The target is the YdhG-like domain-containing protein from Sphingomonadales, shown here as a sequence that may be one domain of it: MQRNPKVDAYIARQADFAQPILKHVRDLAHDALPDGEEVLKWGMPYFTVNGKNAVGMAAFKEHASVMVCSTVTAGGGMGNFGKLTAIDELPGDEDLMQQFRDSAVAVQSPKTSKPKPKAALDTPSDLANAIDSTAGARAVFDGFTDAQRRDYIDWITSAKREATREKRVAQAAEWIGEGKRRNWKYENC
The binder is a 63-residue minibinder made of helices and short loops, and the review starts from this sequence: PPSDAQAIFDEVFAELSKKDPGFTKEELESNKQVRMMMRYAAEMDREEAFRMIRELLADLMAQ

Here is the predicted structure of the unmutated complex.
């Protein structure tokens, strides 16, 4: 993996306790993801494979954070391993590298690009029902491109909780009835 | 003092929605990346948090 000078500068700006943590995570990401790329996104380092965020890291005034992008949750606090102040709070090196490899595989998994035997996308029944119950939404949704329909379907099916999914379905039907598209680049990271 | 991440989000959304009015605030707030970055924003000073949230929302709202 090529070293990015912007990531070098990011690490050098961080507090003394954090720099060795970030350097260690970077070394492990390079070993785990040799064909990956390191980039700065939203002011923080990410390690990507085929343009997909697999690993992220950040430092703050009193702790660092590591994100394993396939498994990180919005409600899980500060990254996958909590607020880090030392390397020994991370999993062992081989375990952590395996989590990075698994994340790289999972983030490349084609949720929307995996071909089905049929040419058409499978619209979830809850979304289809909501569209059919919303004035004008069916005509708009059927007029979308496959990519535009996939954006909505992926957003809805990515919800892990039923309450979240129900809210997204209702909101999608409303936006579709207004002719609005969905354009989400970043689901977990 | 810690940043008020919701106040920063509201300010940035108001700015960016003038250019890209096709997104609601609730739509962006439900995004997992937005929710995670808002937790990070609470750990930053206001200027850093504002830049991070602004870059994130600009990326999400762009075609």

The starting design sat against a strongly aromatic site. The target's W42, W184 and Y186 offered broad ring surfaces, M44, F60, M67 and M78 formed a greasy patch, and a glycine-rich loop ran from T73 to G77. Basic residues, among them R182 and K185, lay around the edge. The binder met this surface mainly with helices 3 and 4, helped by helix 2 and its neighboring loops. Nobody has made or tested any of these binders: the structures are computed, and every effect on binding is a prediction. Each design below is compared with the reference, meaning the best design so far.

The first design carried E27M, M36D and E43R. In the reference, E27 on helix 2 packed on the target's W175, R182 and W184 and formed a salt bridge with R182. On helix 3, M36 lay on M67 and V72, while E43 packed on F60, H63 and M78. The predicted affinity of the E27M, M36D, E43R variant for the target decreased sharply, and the reference stood. The model could not place the new side chains with confidence. A short acid facing apolar M67 and V72 was probably unfavorable, but the three substitutions cannot be separated.

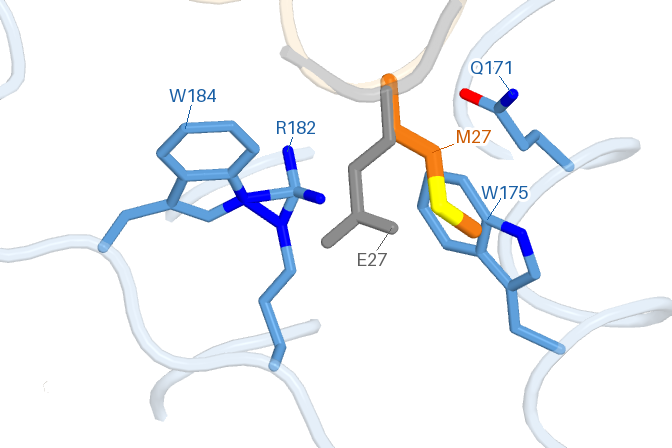
Close-up of E27M, with the old side chain in gray, the new one in orange and the target's Q171, W175, R182 and W184 in blue. Only one of the repeated predictions is pictured each time, with dashes for its possible hydrogen bonds; some don't hold up in repeat predictions, and the text doesn't count them.

N31L was tried alone. N31, in the loop before helix 3, packed on the target's W184. Per the model, N31L probably impairs recognition of the target, and by a wide margin, so the reference was kept. No reliable pose came with it. Leucine gives up the polar amide, which may matter here, but the packing contact alone does not explain so large a loss.

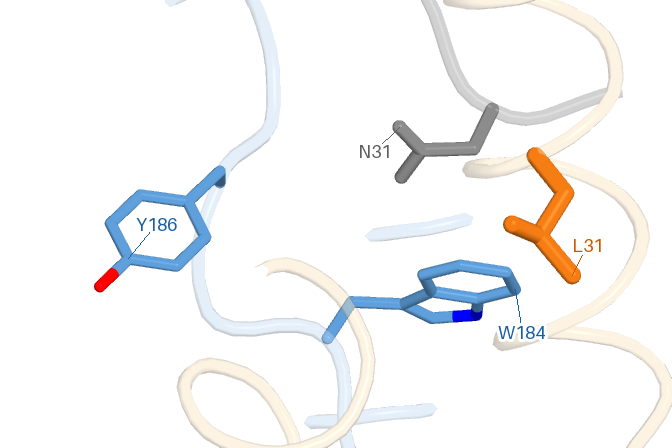
Close-up of N31L beside the target's W184 and Y186.

R39K, E55F and A62S came together. R39 on helix 3 hydrogen-bonded through its side chain to the backbone of the target's A74, E55 on helix 4 packed on W42, and A62 near the C-terminus had no steady contact. Relative to the reference, R39K, E55F and A62S were predicted to make the binder a much poorer one, and they were dropped. Without a dependable pose, the contacts do not show which substitution was to blame; lysine at least kept the positive charge at 39.

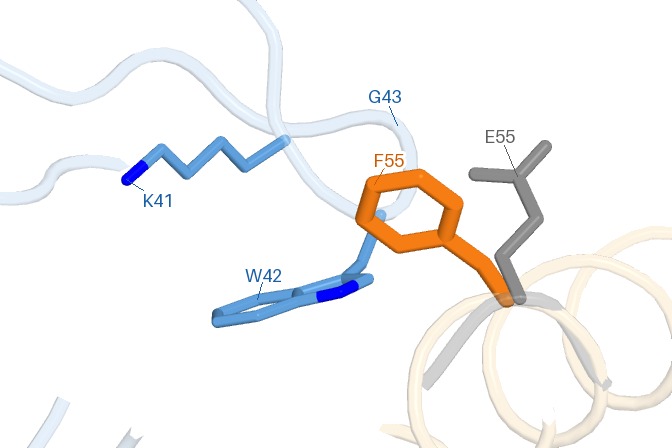
Close-up of E55F beside the target's K41, W42 and G43.

Y40F removed a single hydroxyl from the middle of helix 3. Y40 packed on the target's M44, F60, S65, M67 and M78 and hydrogen-bonded to S65. On the matter of Y40F, predicted binding improved, and this design became the new reference. F40 kept its packing on M44, F60, M67 and M78 but lost both contacts with S65. A fully apolar ring probably suits this greasy patch better than one carrying a polar group.

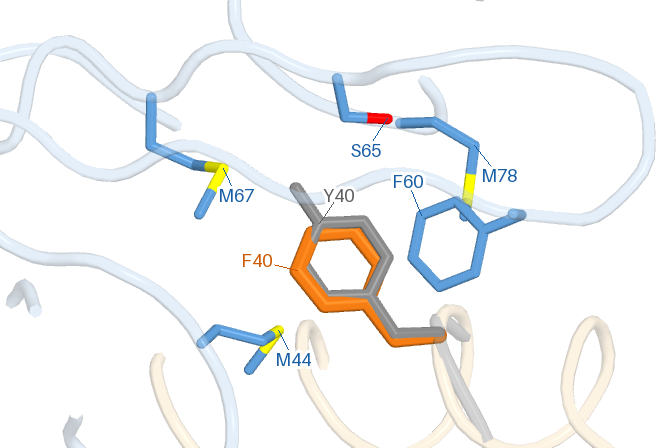
Close-up of Y40F among the target's M44, F60, S65, M67 and M78.

F23Y, Q33M and L56F followed. F23, in the loop before helix 2, packed on the target's R182 and W184. Q33, at the start of helix 3, packed on W42, Y186 and C189 and hydrogen-bonded to Y46 and the backbone of C189. L56 on helix 4 packed on W42. Together, F23Y, Q33M and L56F likely favor complex formation, and they were carried forward as the new reference. M33 gave up the hydrogen bonds but kept its packing and added T73; F56 reached Y186 as well as W42; Y23 stayed on W184. The larger apolar surface against W42 and Y186 probably helped, though no single substitution can claim the gain.

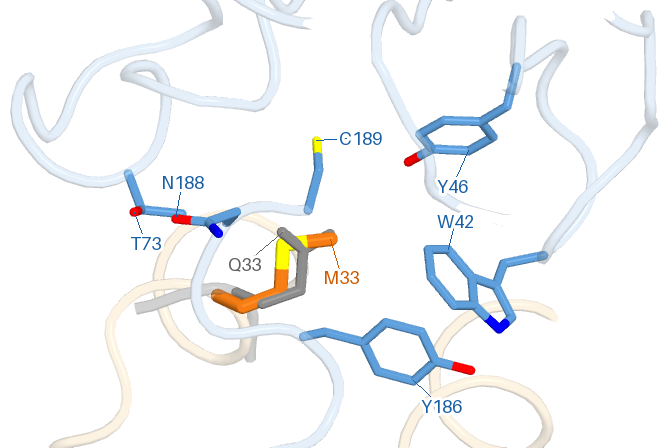
Close-up of Q33M near the target's W42, Y46, T73, Y186, N188 and C189.

The next design combined G22A, Y23F and L60R. G22 had no steady contact, Y23 packed on the target's W184, and L60, late in helix 4, packed on W184 and Y186. The G22A, Y23F, L60R variant's predicted affinity probably stays level with the reference, which was retained. The pose shifted. R60's side chain hydrogen-bonded to the backbone of K185 and N188, but M33 lost its packing on W42 and Y186. New polar contacts may simply have offset lost apolar ones.

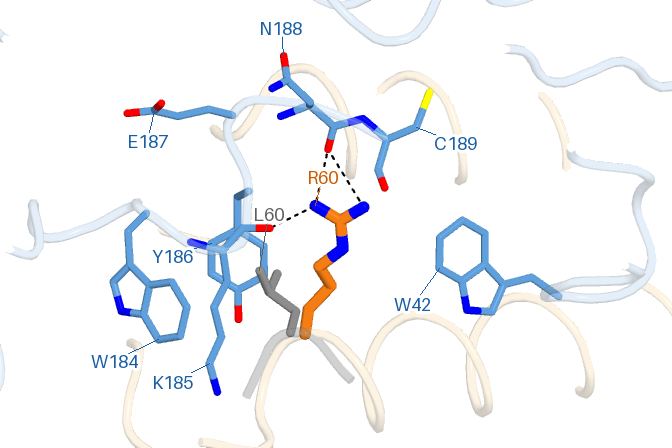
Close-up of L60R near the target's W42, W184, K185, Y186, E187, N188 and C189.

E27D, E55M and F56H were then combined. E27 held its salt bridge with the target's R182, E55 packed on W42, and F56 packed on W42 and Y186. The predicted affinity of the E27D, E55M, F56H variant for the target decreased sharply, leaving the reference in place. No trustworthy pose emerged. Histidine is smaller and more polar than phenylalanine, a likely handicap between two aromatic residues, but its share of the loss is unknown.

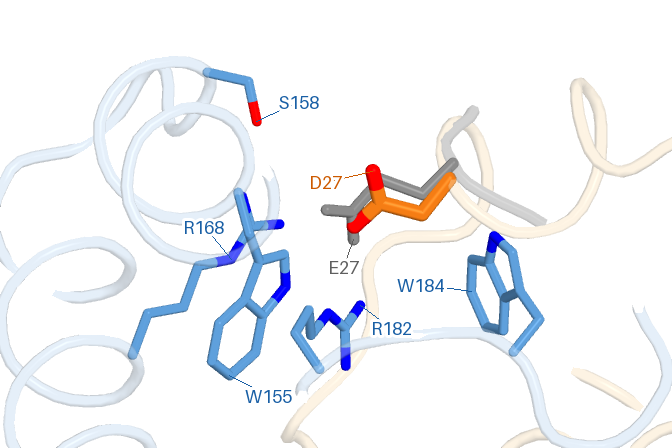
Close-up of E27D near the target's W155, S158, R168, R182 and W184.

R39L was tested by itself. By this stage R39 packed on the target's G76 and G77 and its side chain hydrogen-bonded to the backbone of both. Per the model, R39L probably impairs recognition of the target, and the reference stood. L39 packed only on G77, and K32 lost its contact with T73. Leucine's side chain cannot form hydrogen bonds, which probably accounts for some of the loss in this setting.

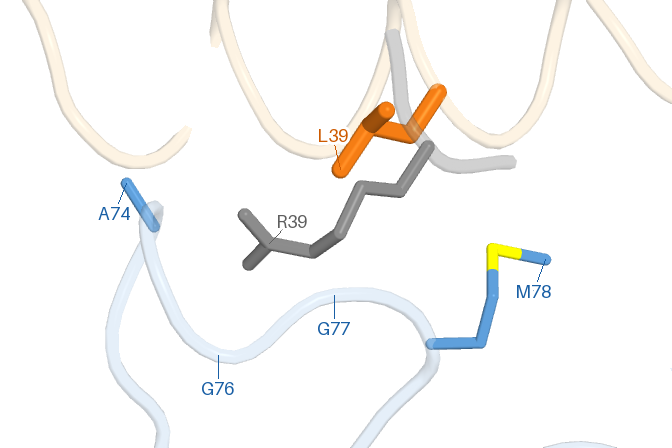
Close-up of R39L beside the target's A74, G76, G77 and M78.

Y23F, M36E, R39N and F40M were made together. Y23 packed on the target's W184, M36 on M67 and V72, and F40 on M44, F60, M67 and M78; R39 held the glycine loop at G76 and G77. Relative to the reference, Y23F, M36E, R39N and F40M were predicted to make the binder a much poorer one, and none was kept. The pose moved. E36 hydrogen-bonded to the backbone of G77, N39 hardly met the loop, and M40 kept only M44 and F60. Trading an aromatic ring for a thinner chain probably weakened the greasy contact, but the other changes may have cost as much.

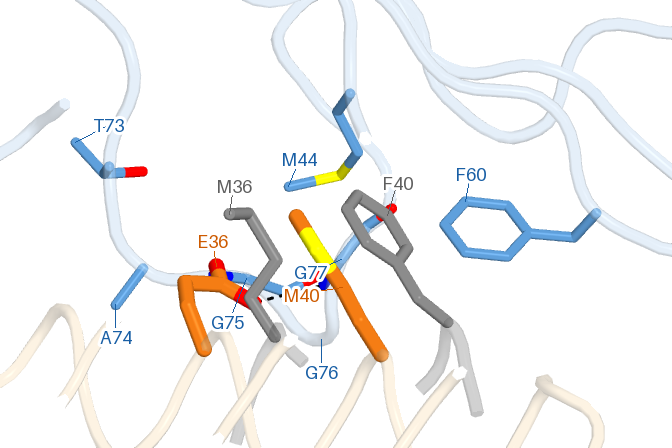
Close-up of F40M and M36E near the target's M44, F60, T73, A74, G75, G76 and G77.

L60W enlarged the side chain late in helix 4, where L60 packed on the target's W184 and Y186. On the matter of L60W, predicted binding suffered, and leucine stayed in the reference. W60 packed on Y186 and its backbone hydrogen-bonded there, but contact with W184 was gone. M33 also lost W42, and R39 lost its hydrogen bond to G77. The bulkier indole probably fitted less well and disturbed its neighbors.

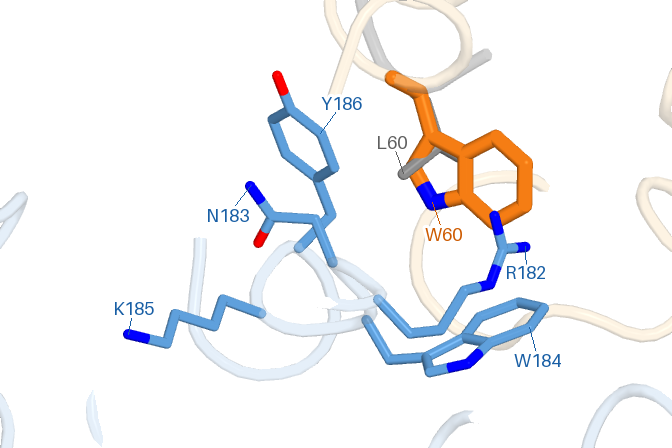
Close-up of L60W near the target's R182, N183, W184, K185 and Y186.

N31V, R39T, E55N and D59T came as a set. N31 packed on the target's W184, R39 held G76 and G77, E55 packed on W42, and D59 on helix 4 hydrogen-bonded to W42 and packed on Y186. Together, N31V, R39T, E55N and D59T likely disfavor complex formation, strongly so, and the reference was unchanged. In a shifted pose, V31 had no steady contact, T39 met M67 instead of the glycines, N55 only grazed W42, and T59 packed on W42 without the hydrogen bond. Shorter side chains at several contact points probably gave up too much, with no way to divide the loss.

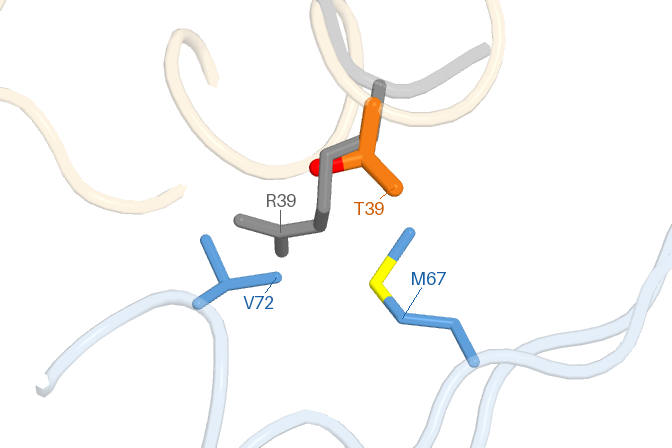
Close-up of R39T near the target's M67 and V72.

R39Q, again a single substitution, replaced the arginine that packed on and hydrogen-bonded to the target's G76 and G77. The R39Q variant's affinity probably sinks below that of the reference, so arginine remained. Q39 packed on G75 and G77 but hydrogen-bonded only to the backbone of G77. D59 gained a salt bridge with K185, while M33 lost T73 and M36 lost M67. The shorter, uncharged glutamine was probably a weaker anchor on this loop.

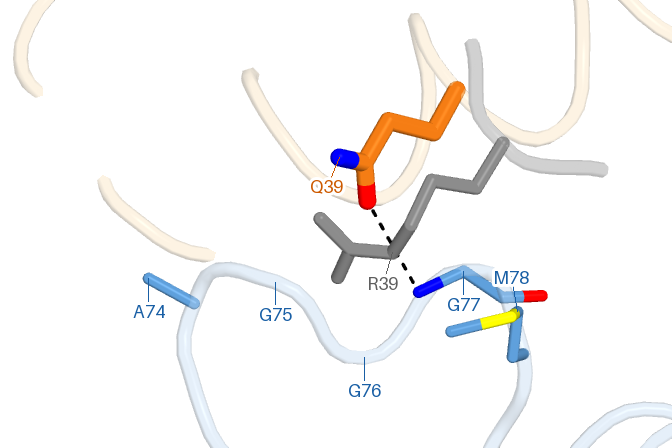
Close-up of R39Q along the target's A74, G75, G76, G77 and M78.

S3D, M36R, R39L and I53L were combined. S3 on helix 1 and I53 on helix 4 had no steady contact; M36 packed on the target's M67 and V72, and R39 held G76 and G77. The predicted affinity of the S3D, M36R, R39L, I53L variant for the target increased, and all four substitutions passed into the new reference. R36 packed on M67 and hydrogen-bonded to the backbone of N188, while L39 packed on G77 and M78. N31 gained a hydrogen bond to the backbone of Y186, M33 a backbone-to-backbone one with E187, and D59 a salt bridge with K185. Since R39L alone had been predicted to weaken binding, its companions probably changed the balance. Arginine at 36, long enough to pack and hydrogen-bond at once, is a plausible contributor, though it was not isolated.

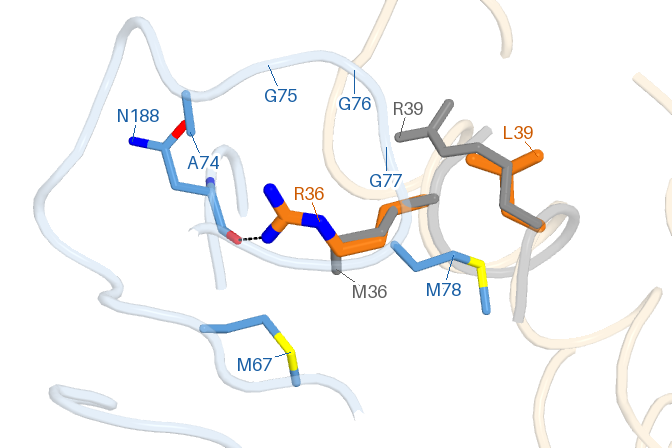
Close-up of M36R and R39L near the target's M67, A74, G75, G76, G77, M78 and N188.

M33L, M37I and E43K all fell on helix 3. M33 packed on the target's W42, Y186, E187 and C189, M37 on W42 and M44, and E43 on F60, H63 and M78. Per the model, M33L, M37I and E43K together probably impair recognition of the target, severely, and the reference was kept. The new side chains had no clear placement. Leucine and isoleucine stayed apolar, so the charge reversal at 43, in a region that includes the target's K83, is a reasonable suspect but not a proven one.

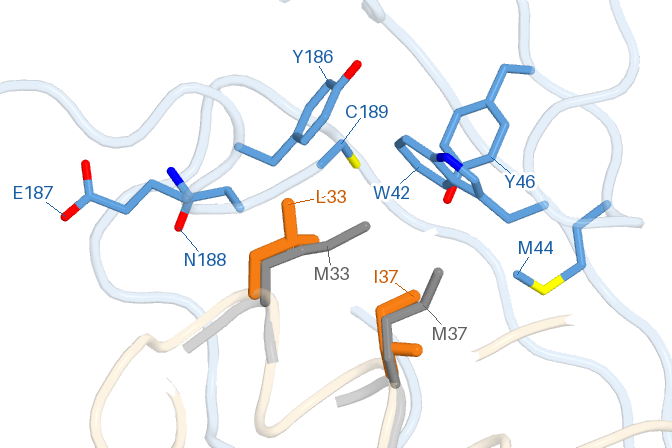
Close-up of M33L and M37I near the target's W42, M44, Y46, Y186, E187, N188 and C189.

R36Q, L39Q, F56K and D59Y changed helices 3 and 4 at once. R36 packed on the target's M67 and hydrogen-bonded to the backbone of N188; L39 packed on G77 and M78; F56 packed on W42 and Y186. D59 hydrogen-bonded to W42 and Y186 and paired with K185. Relative to the reference, R36Q, L39Q, F56K and D59Y were predicted to make the binder a far poorer one, and they were discarded. The pose shifted: K56 kept only W42, Y59 had no steady contact, and Y23, L28 and N31 all came away from W184. Losing the acid opposite K185 probably hurt, alongside the other changes.

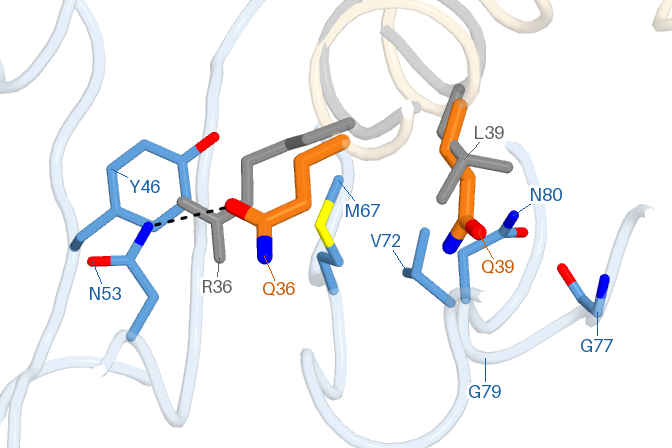
Close-up of R36Q and L39Q near the target's Y46, N53, M67, V72, G77, G79 and N80.

Y23R, L39H, E43S and D59S were the next set. Y23 packed on the target's R181 and W184 and hydrogen-bonded to R181; L39 packed on G77 and M78; E43 lay on F60, H63 and M78; D59 held W42, K185 and Y186. On the matter of Y23R, L39H, E43S and D59S, predicted binding suffered badly, and the reference stood. R23 found several contacts but sat close to R182, S43 kept only F60, and S59 kept only its hydrogen bond to W42. Like charges at R23 and R182 probably worked against the complex, as one cost among several.

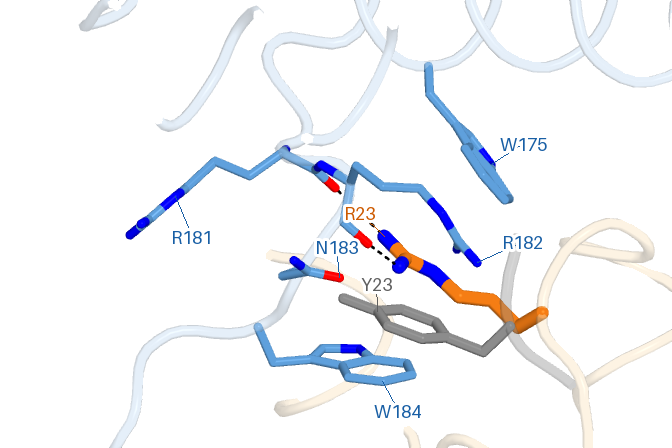
Close-up of Y23R near the target's W175, R181, R182, N183 and W184.

E55M was examined alone. E55 on helix 4 made only marginal contact with the target's W42 and G43. E55M likely leaves complex formation unaffected, and the reference kept its glutamate. M55 packed on W42, as an apolar chain might, yet the added contact brought no predicted gain; the contacts do not say why.

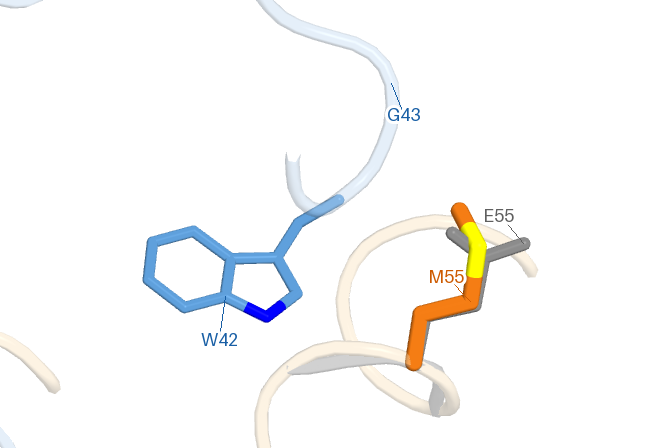
Close-up of E55M beside the target's W42 and G43.

Y23Q, L39Y, D59L and L60Y were made together. Y23 touched the target's R181 and W184, L39 packed on G77 and M78, D59 held W42, K185 and Y186, and L60 packed on W184 and Y186. The affinity of the Y23Q, L39Y, D59L, L60Y variant probably sinks far below that of the reference, which was retained. Q23 and Y60 had no steady contact, L59 barely met W42, and Y39 packed on G76. Leucine at 59 cannot replace the acid's pairing with K185, a likely part of the loss.

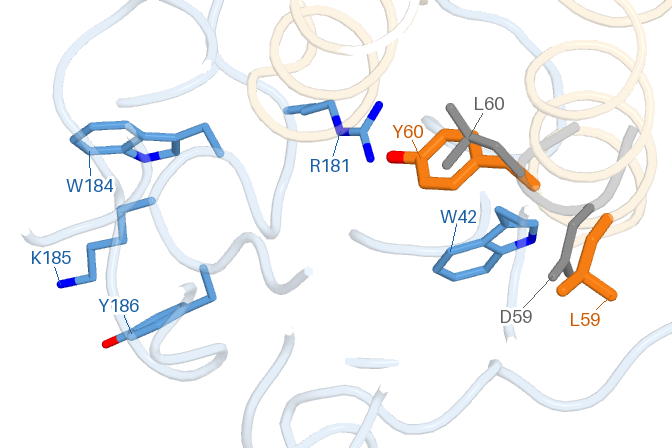
Close-up of D59L and L60Y near the target's W42, R181, W184, K185 and Y186.

The best design overall was therefore the one that brought in S3D, M36R, R39L and I53L on top of Y40F, F23Y, Q33M and L56F, and it was predicted to bind far better than the starting design: PPDDAQAIFDEVFAELSKKDPGYTKEELESNKMVRRMMLFAAEMDREEAFRMLREFLADLMAQ

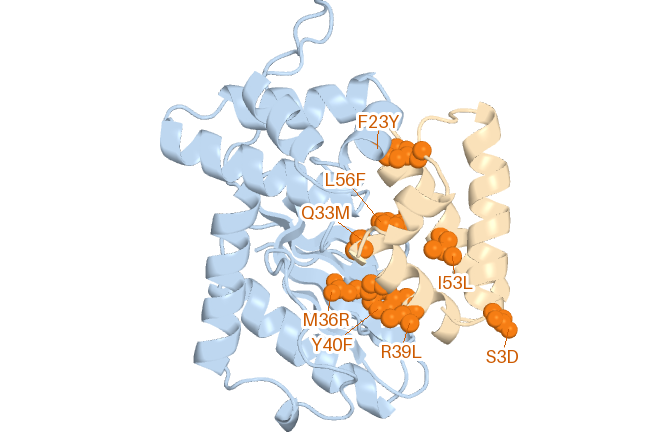
The whole final complex, with the target in pale blue, the binder in pale orange and the side chains that differ from the start as orange spheres.

For this target, the predictions favor a binder that lays apolar and aromatic side chains across the center of the site and places a few polar ones precisely at its edge. Position 40 wants phenylalanine against M44, F60, M67 and M78; that is the clearest gain, because it was seen alone. Methionine at 33 and phenylalanine at 56 suit W42 and Y186, although they arrived together, and polar replacements at 56 appeared only in losing sets. Leucine at 60 is a sound choice against W184 and Y186: tryptophan alone was worse, while arginine, in company, merely held level.

Among the polar positions, N31 deserves protection, since leucine alone was very costly. Aspartate at 59 faces K185, and every set that replaced it lost. Glutamate at 43 is also best kept, as arginine, lysine and serine all appeared in losing sets. An aromatic residue at 23 is favored near W184, with arginine a doubtful choice so close to R182.

Positions 36 and 39 are best considered together. Arginine at 36 with leucine at 39 belonged to the best design, but leucine at 39 was worse while methionine remained at 36, and acids at 36 occurred only in losing sets. Position 55 tolerated methionine without benefit, so it is a poor place to look for gains. Above all, the predictions advise against stacking several changes on contact residues at once: most such sets lost heavily, and they leave the reader unable to tell which change did the harm.